# Reading the interface between a minibinder and MecI

The starting design is an 88-residue helical minibinder that lays its second helix against MecI, the bacterial methicillin resistance regulatory protein. Its first helix and the connecting loop add further contacts.

Starting design: SKKEKRIKKLRKDAKELIDEVEEEEEKKEGDPDGYFKALPVIQNIMDKADILLGELDAIEAGEYDEDYLDELDEIKKEIKEELKKLKQ

Target: MNTTQLGRVQLLIMQVLWENERATAREITDRINQSEPIAHSTVQTLLRGLEDKQAVDHETEGRTFTFFPLICEADFKQSATQDLLTRVFRGSVEGLVAHLLQSEDVSADELADLRKLINRQAKKKGS

Computed backbone of the complex, before any changes:
């Protein structure tokens, strides 16, 4: 898959496919409609775009297309996080973490957990 | 034909608009606050652009009649309006 950014609704479609492994356009439409209104024809069009981006594919079951993802959620998250770090924060891990801590209400417990995580990673790299 | 020329122009215009969005996104590199402010607009444009290009493919395949090209012109106009928000 190229690393071009997915649209918001395309990402919603991917989330349905990652949850269910496989789904028809109707099933995807129904699932998204539980949270926000969307037309079946719009989902069909956006699935075509996802196929063009090599993010999904389909197989025929009877007279219906069943869609499935070509990229797993873990790989997508890793790639998206790396892209954000590289492009927006210019490779600065400190910058990303600082931005998060400044823009979120972080509890003392969460800070302690974060410190433990950092210490564990530092020990692993420094040993 | 006139239909084929409209389709070709809409497709070209859509690709040029996508290029402009990518250029505006590149201007936000290294600017986290600017990037996250722009992100919803960028994502909305990318959804609309994917719809526009996909529907052009459907019209070429005979799935809709030519009158639907007017709806696609409207989608293009919407993309241009959203793009103005990125340039502000």
């Amino acid at each position: 898959m190229n690393t071009t950014q997915l649209g918001r609704v395309q990402l919603l479609i991917m989330q349905v496919l990652w949850e269910n492994e496989r789904a028809t356009a109707r099933e995807i439409t129904d699932r998204i409609n539980q949270s926000e209104p969307i037309a079946h024809s719009t989902v069909q069009t956006l699935l075509r775009g996802l196929e063009d981006k090599q993010a999904v594919d389909h197989e025929t079951e009877g007279r219906t297309f069943t869609f499935f993802p070509l990229i797993c959620e873990a790989d997508f998250k890793q790639s998206a996080t790396q892209d954000l770090l590289t492009r927006v924060f210019r490779g600065s891990v400190e910058g990303l973490v600082a931005h998060l801590l400044q823009s979120e209400d972080v509890s003392a417990d969460e800070l302690a957990d974060l410190r433990k995580l950092i210490n564990r990673q530092a020990k692993k790299k420094g040993s | 034909s006139k239909k084929e020329k409209r389709i070709k122009k809409l497709r070209k215009d859509a690709k040029e608009l996508i290029d402009e969005v990518e250029e505006e996104e590149e201007k936000k590199e290294g600017d986290p606050d600017g990037y996250f402010k722009a992100l919803p607009v960028i994502q909305n444009i990318m959804d609309k652009a994917d719809i526009l290009l996909g529907e052009l493919d459907a019209i070429e395949a005979g799935e809709y009649d030519e009158d639907y090209l007017d709806e696609l012109d409207e989608i293009k106009k919407e993309i241009k309006e959203e793009l103005k928000k990125l340039k502000q």

All structures and outcomes here are computed rather than measured, so real binding may differ. Substitutions are always in the binder, and each candidate is built on and compared with the running best, initially the starting design.

## Along the second helix

Binder Phe36 rests against target Leu84, Phe89 and His99, while Glu55 hydrogen-bonds to target Thr45. Is p.Phe36Leu + p.Glu55Gly a stronger binder, a weaker binder, or no different?

Prediction: Little different, and not kept. Leu36 only grazes the target and the Thr45 bond disappears, but new contacts with target Gly7 and Gln10 may compensate.

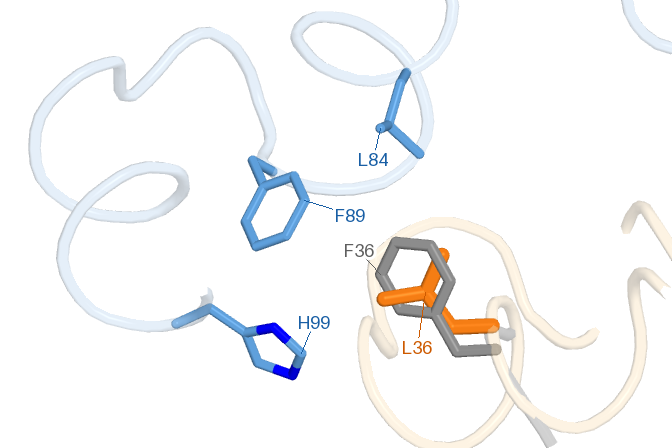
Binder p.Phe36Leu beside target Leu84, Phe89 and His99, with the old side chain gray, the new one orange and target residues blue. Each close-up shows one of several predicted models, with close polar atoms joined by dashes; some don't hold up in repeat predictions, and the text doesn't count them.

Binder Asp47 hydrogen-bonds to the backbone of target Arg8 and Val9. Assume p.Asp47Met is introduced: does binding drop?

Prediction: Yes, it is expected to drop sharply, and no reliable binding position emerges. A carboxylate suits the exposed backbone NH groups at a helix's start, and methionine probably cannot replace it.

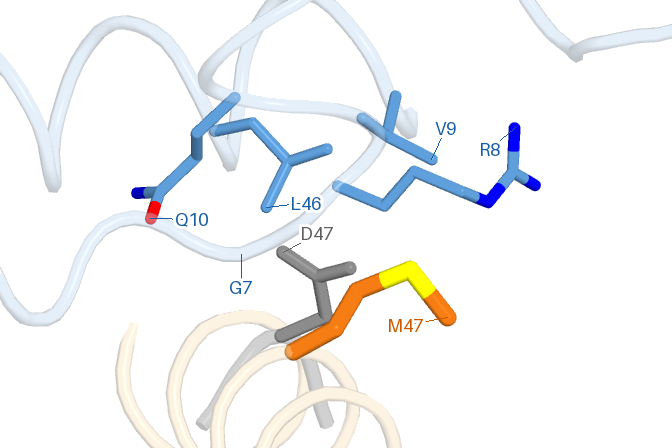
Binder p.Asp47Met beside target Gly7, Arg8, Val9 and Gln10.

Binder Asp31 grazes target Val88, and Ile51 sits against target Leu46. Is binding diminished in p.Asp31Thr + p.Ile51Glu?

Prediction: Yes, modelled binding is greatly diminished, and the placement is uncertain. A charge against leucine could be costly, though neither substitution is tested alone.

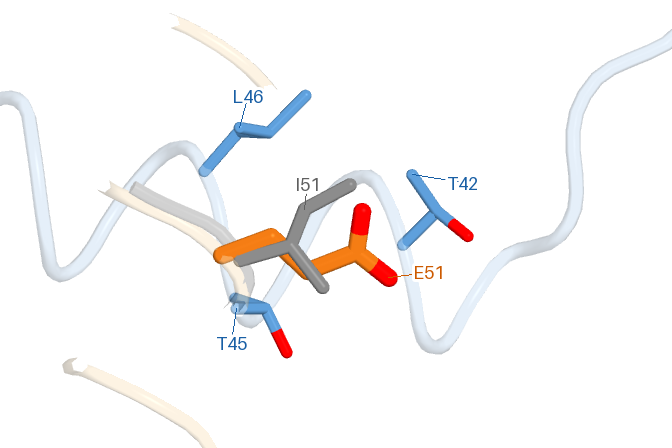
Binder p.Ile51Glu, overlaid on the earlier pose, near target Thr42, Thr45 and Leu46.

Binder Asp33 hydrogen-bonds to target His99, Tyr35 covers target Leu84 and Val88, and Asp57 lies near the like-charged target Asp52. Does p.Asp33Leu + p.Tyr35Val + p.Asp57Tyr improve complementarity?

Prediction: No, computed binding is far worse, without a dependable complex. Losing a hydrogen bond and aromatic packing may outweigh any relief of repulsion.

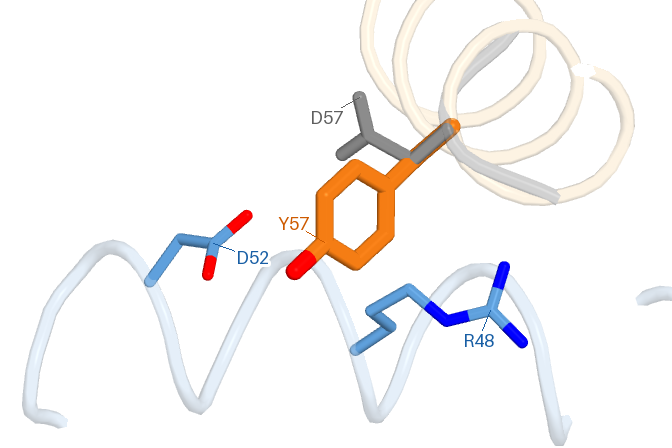
Binder p.Asp57Tyr, overlaid on the earlier pose, near target Arg48 and Asp52.

Binder Gln43 brushes target Gly7 and Arg8. Is binding lost with p.Gln43Met?

Prediction: No, it is expected to hold level. Met43 settles against target Arg8, apparently adding too little to matter here, and is not kept.

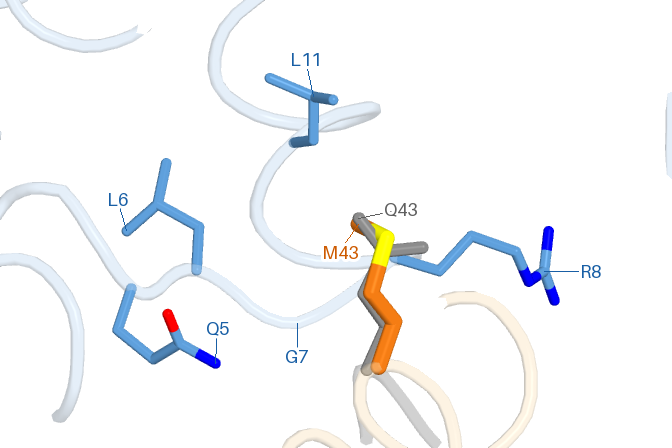
Binder p.Gln43Met near target Gly7, Arg8 and Leu11.

Binder Leu39 has no lasting target contact, and Asp57 neighbors target Asp52. Would p.Leu39Lys + p.Asp57Met be worth keeping?

Prediction: Not especially; predicted binding hardly changes, so the starting design remains the running best. Met57 leans on target Arg48, suggesting that this position can do without an acid.

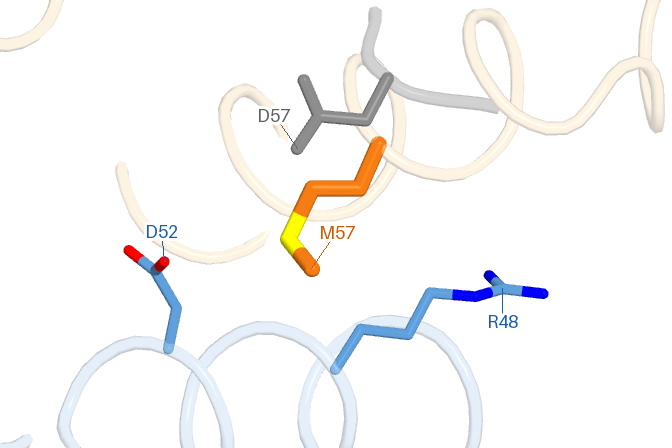
Binder p.Asp57Met near target Arg48 and Asp52.

## The target's N-terminal segment and hydrophobic patch

Binder Met46 grazes target Gly7, Ala58 grazes target Arg48, and Tyr64 has no consistent target partner. Is p.Met46Arg + p.Ala58Met + p.Tyr64Trp stronger, weaker, or unchanged?

Prediction: A stronger predicted binder, and the new running best. Arg46 hydrogen-bonds to the backbone of target Thr4 and lies along Gln5 and Leu6, while binder Met58 and Trp64 add little direct contact. Binder Gln43 closes on target Gly7 and Arg8, and Asp57 gains a salt bridge to target Arg48. Arginine's reach and hydrogen-bond donors plausibly suit this target loop, but its contribution is not isolated.

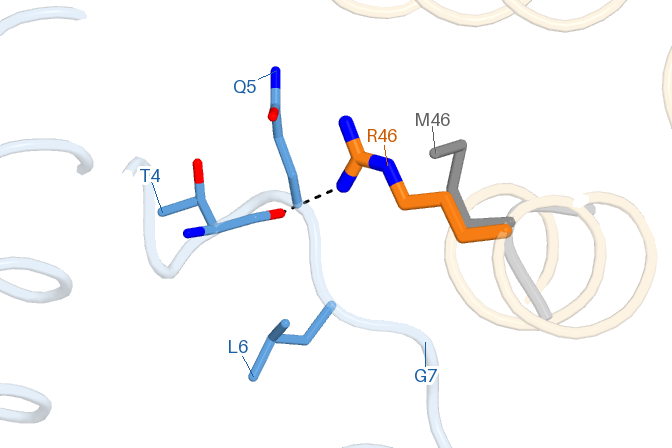
Binder p.Met46Arg beside target Thr4, Gln5, Leu6 and Gly7.

Binder Pro32 nestles against target Val88, Phe89 and His99, while Arg46 holds the target's N-terminal loop. Assume p.Pro32Leu + p.Arg46Tyr is introduced: does binding drop?

Prediction: Yes, modelled binding falls steeply, leaving no trustworthy placement. Leucine may crowd the patch, or tyrosine may miss arginine's backbone bond.

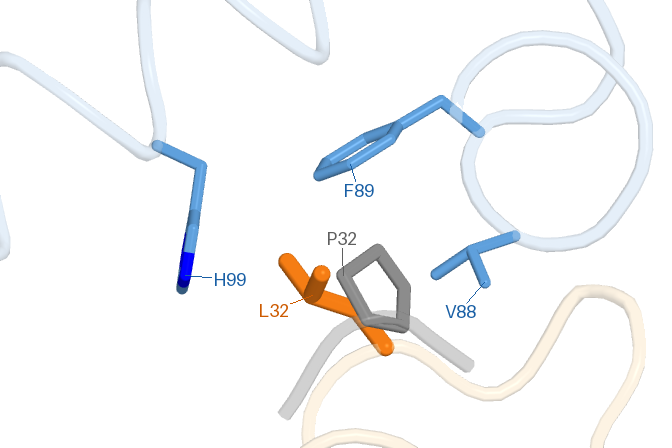
Binder p.Pro32Leu beside target Val88, Phe89 and His99.

Binder Glu29 forms a salt bridge with target Arg87 and a backbone hydrogen bond to target Arg90; Tyr35 covers target Leu84 and Val88. Is binding diminished in p.Glu29Asp + p.Tyr35Phe?

Prediction: No, computed binding is about level, and the pair is not kept. The Arg87 bridge and ring packing survive, although the Arg90 bond and some contacts elsewhere go. The tyrosine hydroxyl seems dispensable.

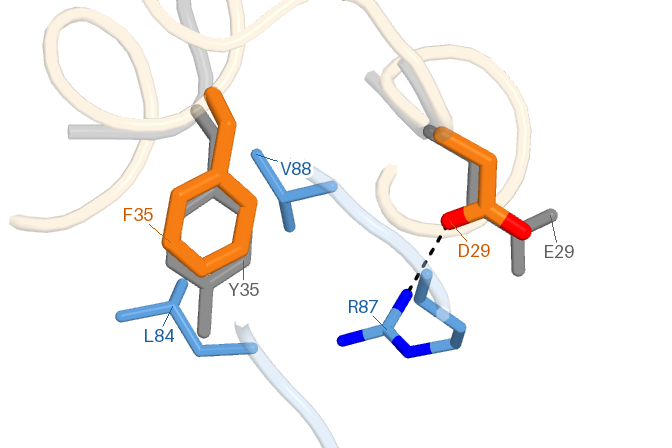
Binder p.Glu29Asp + p.Tyr35Phe near target Leu84, Arg87 and Val88.

Binder Gly30 bonds backbone to backbone with target Arg87 and Val88; Asp33 bonds to target His99, and Arg46 to target Thr4. Does p.Gly30Leu + p.Asp33Tyr + p.Arg46His improve complementarity?

Prediction: No, expected binding worsens greatly, and the binder cannot be placed reliably. Each substitution could disturb a hydrogen bond, so the cause stays unresolved.

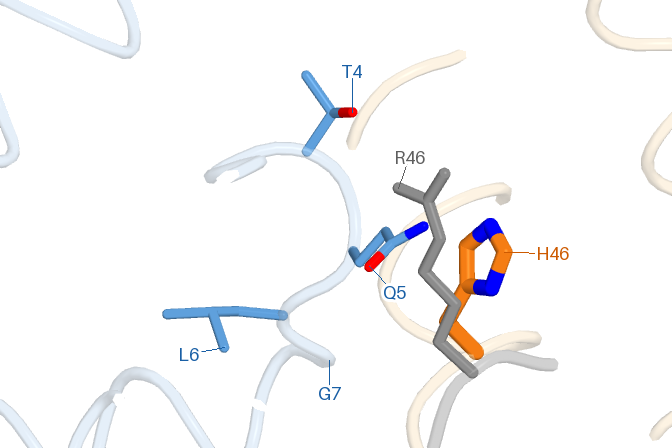
Binder p.Arg46His beside target Thr4, Gln5, Leu6 and Gly7.

Binder Pro32 and Asp33 both meet target His99, with the proline also against target Val88 and Phe89. Is binding lost with p.Pro32Glu + p.Asp33Gln?

Prediction: Yes, predicted binding declines severely, with no convincing arrangement. The largely hydrophobic patch may disfavor glutamate, though replacing Asp33 could also matter.

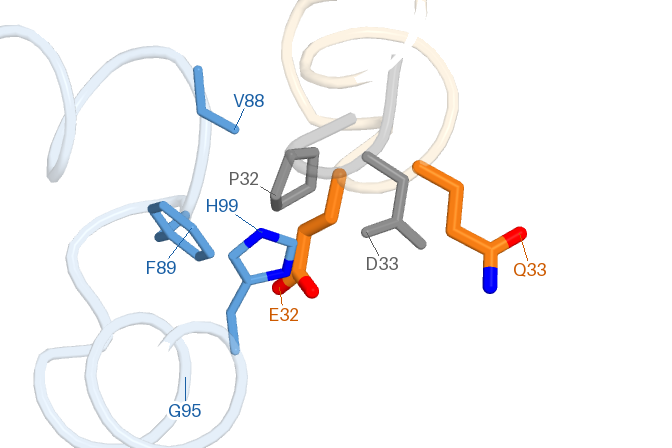
Binder p.Pro32Glu + p.Asp33Gln near target Val88, Phe89 and His99.

Binder Asp31 skims target Val88, Asp33 bonds to target His99, and Asp47 engages the target backbone from Arg8 to Gln10. Would p.Asp31Pro + p.Asp33Glu + p.Asp47Asn be worth keeping?

Prediction: No, modelled binding is far weaker and its geometry uncertain. Neutral asparagine probably caps the target helix less well than aspartate, but the other substitutions may contribute.

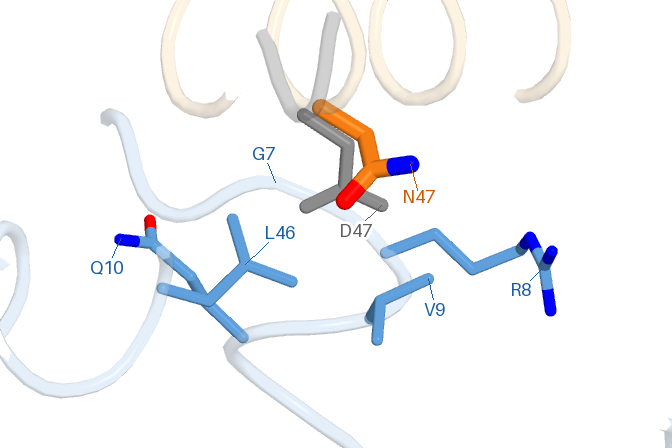
Binder p.Asp47Asn beside target Gly7, Arg8, Val9 and Gln10.

## Across the binding face and its flanking helices

Binder Asp70, in the third helix, has no stable target contact. Is p.Asp70Lys stronger, weaker, or unchanged?

Prediction: Essentially unchanged in computed binding, and not kept. Lys70 also finds no target partner, which probably explains why reversing the charge matters little.

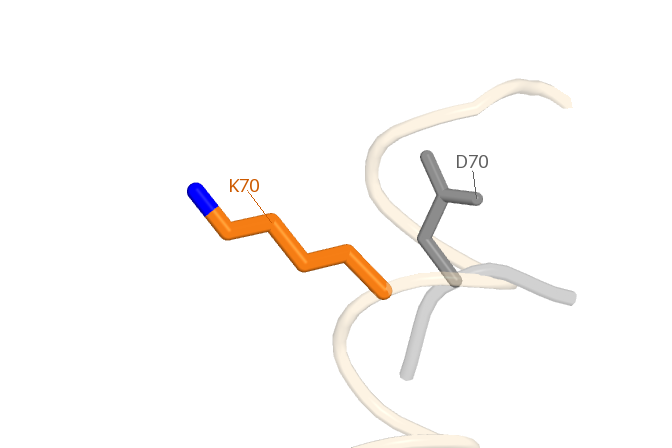
Binder p.Asp70Lys, with no target residue near enough to draw.

Binder Pro32 contacts target Val88, Phe89 and His99, and Gln43 lies against target Gly7 and Arg8. Assume p.Pro32Ala + p.Gln43Met is introduced: does binding drop?

Prediction: No, it is predicted to rise, and both substitutions join the running best. Ala32 retains target Phe89 and His99, Met43 retains glutamine's partners, and binder Asp57 loses its salt bridge. Met43 alone makes little difference in the starting design, so alanine or the combination may be responsible; the contacts do not explain the gain.

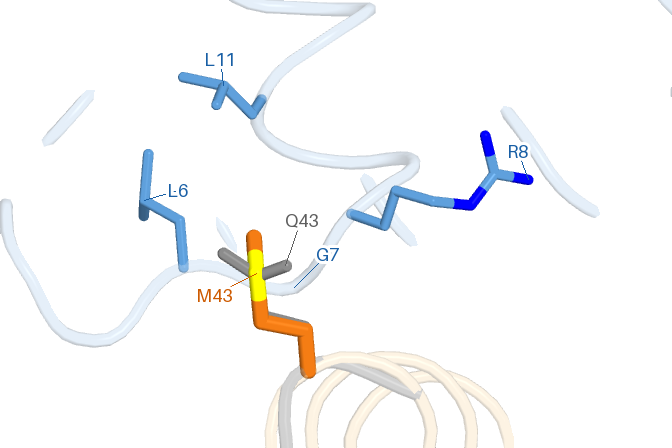
Binder p.Gln43Met near target Leu6, Gly7, Arg8 and Leu11.

Binder Glu25, in the first helix, forms a salt bridge with target Arg87. Is binding diminished in p.Glu25Leu?

Prediction: No, modelled binding is enhanced, making this the running best. Leu25 only brushes target Arg87, and some contacts with target Leu84, Val88 and His99 fade. However, binder Met43 and Arg46 gain hydrogen bonds to the backbones of target Arg8 and Leu6, respectively. Releasing the bridge may let the binder settle toward the target's N-terminal segment.

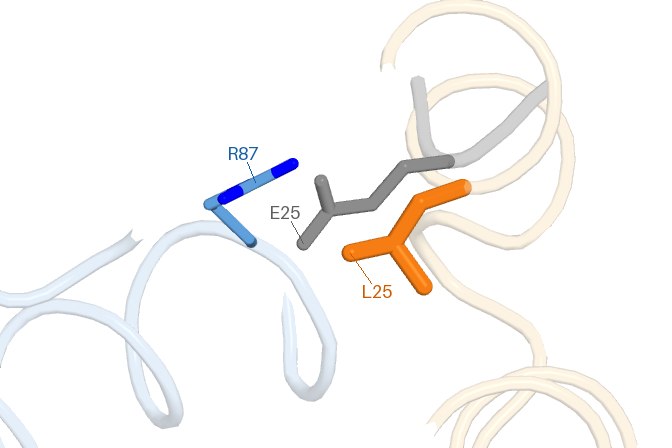
Binder p.Glu25Leu beside target Arg87.

Binder Val21 makes no persistent target contact, and Glu55 now only skims target Thr45. Does p.Val21Gly + p.Glu55Gly improve complementarity?

Prediction: Yes, expected binding improves, and both are carried forward. Neither glycine adds contact, but binder Asp57 and Met58 now press against target Arg48, and Trp64 against target Thr45. Binder Met43 loses its backbone bond, and Ile51 leaves target Thr45. Removing bulk may let other side chains approach, though neither glycine can be credited alone.

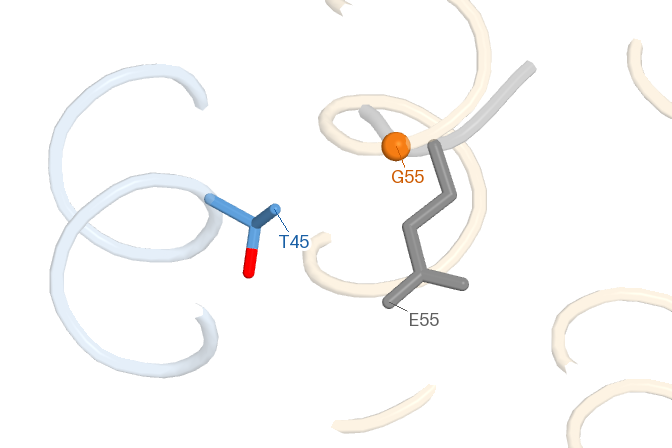
Binder p.Glu55Gly beside target Thr45.

Binder Glu22 grazes target Gln5, Arg46 lines target Gln5 to Gly7, and Asp47 bonds to the target backbone from Arg8 to Gln10. Is binding lost with p.Glu22Ser + p.Arg46Ala + p.Asp47Met?

Prediction: Yes, computed binding declines sharply, with no credible placement. Losing backbone hydrogen bonds is the likely cause, consistent with p.Asp47Met alone.

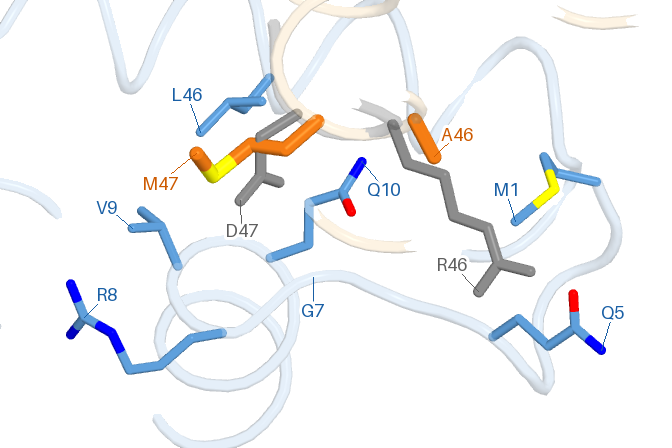
Binder p.Arg46Ala + p.Asp47Met near target Gln5, Gly7, Arg8, Val9 and Gln10.

Binder Gly30 bonds to the backbone of target Arg87, and Tyr35 rests on target Val88. Would p.Gly30Glu + p.Tyr35Asp be worth keeping?

Prediction: No, predicted binding is much weaker. Neither new residue maintains a target contact, and binder Arg46 leaves target Gly7. The binder's loop may need glycine's flexibility, and aspartate is probably a poor partner for valine.

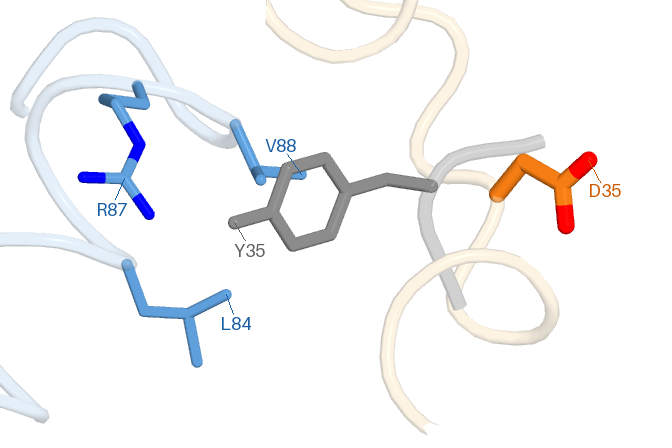
Binder p.Tyr35Asp near target Leu84, Arg87 and Val88.

## The whole interface

The overall best carries p.Val21Gly + p.Glu25Leu + p.Pro32Ala + p.Gln43Met + p.Met46Arg + p.Glu55Gly + p.Ala58Met + p.Tyr64Trp. It is predicted to bind far better than the starting design, with a confidently modelled interface.

Final design: SKKEKRIKKLRKDAKELIDEGEEELEKKEGDADGYFKALPVIMNIRDKADILLGGLDMIEAGEWDEDYLDELDEIKKEIKEELKKLKQ

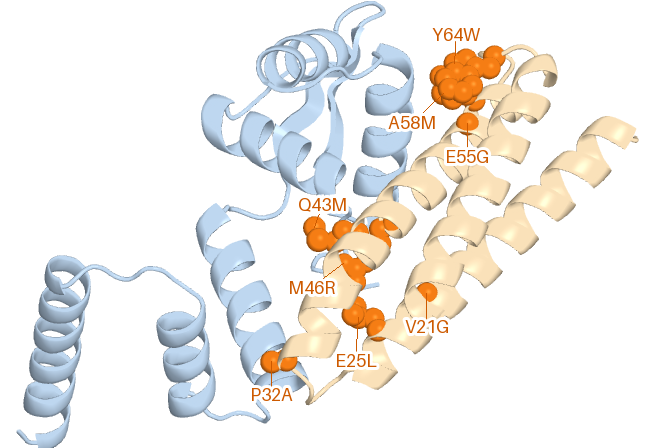
The final complex, with the target pale blue, the binder pale orange and side chains that differ from the start as orange spheres.

The predictions favor a binder that grips MecI's exposed N-terminal backbone. The clearest preference is aspartate at binder position 47, bonding to target Arg8 through Gln10, accompanied by arginine at binder position 46 along the preceding target loop. Nearby, binder Met43 covers target Gly7 and Arg8, nonpolar Ile51 meets target Leu46, and Asp50, never varied, pairs with target Lys53.

At the patch around target Leu84, Val88 and Phe89, the favored binders have a small nonpolar residue at 32, an aromatic ring at 35 and a hydrophobic side chain at 36. An acid at binder position 29 and glycine at 30 engage target Arg87. Elsewhere, binder Met58 and Trp64 supply packing against target Arg48 and Thr45, with a minimal side chain at binder position 55.

The predictions argue against replacing binder Asp47. More tentatively, since these substitutions come only in combinations, they disfavor replacing binder Gly30, Asp33 or Arg46, adding bulk at 32, or placing acids at 32, 35 or 51.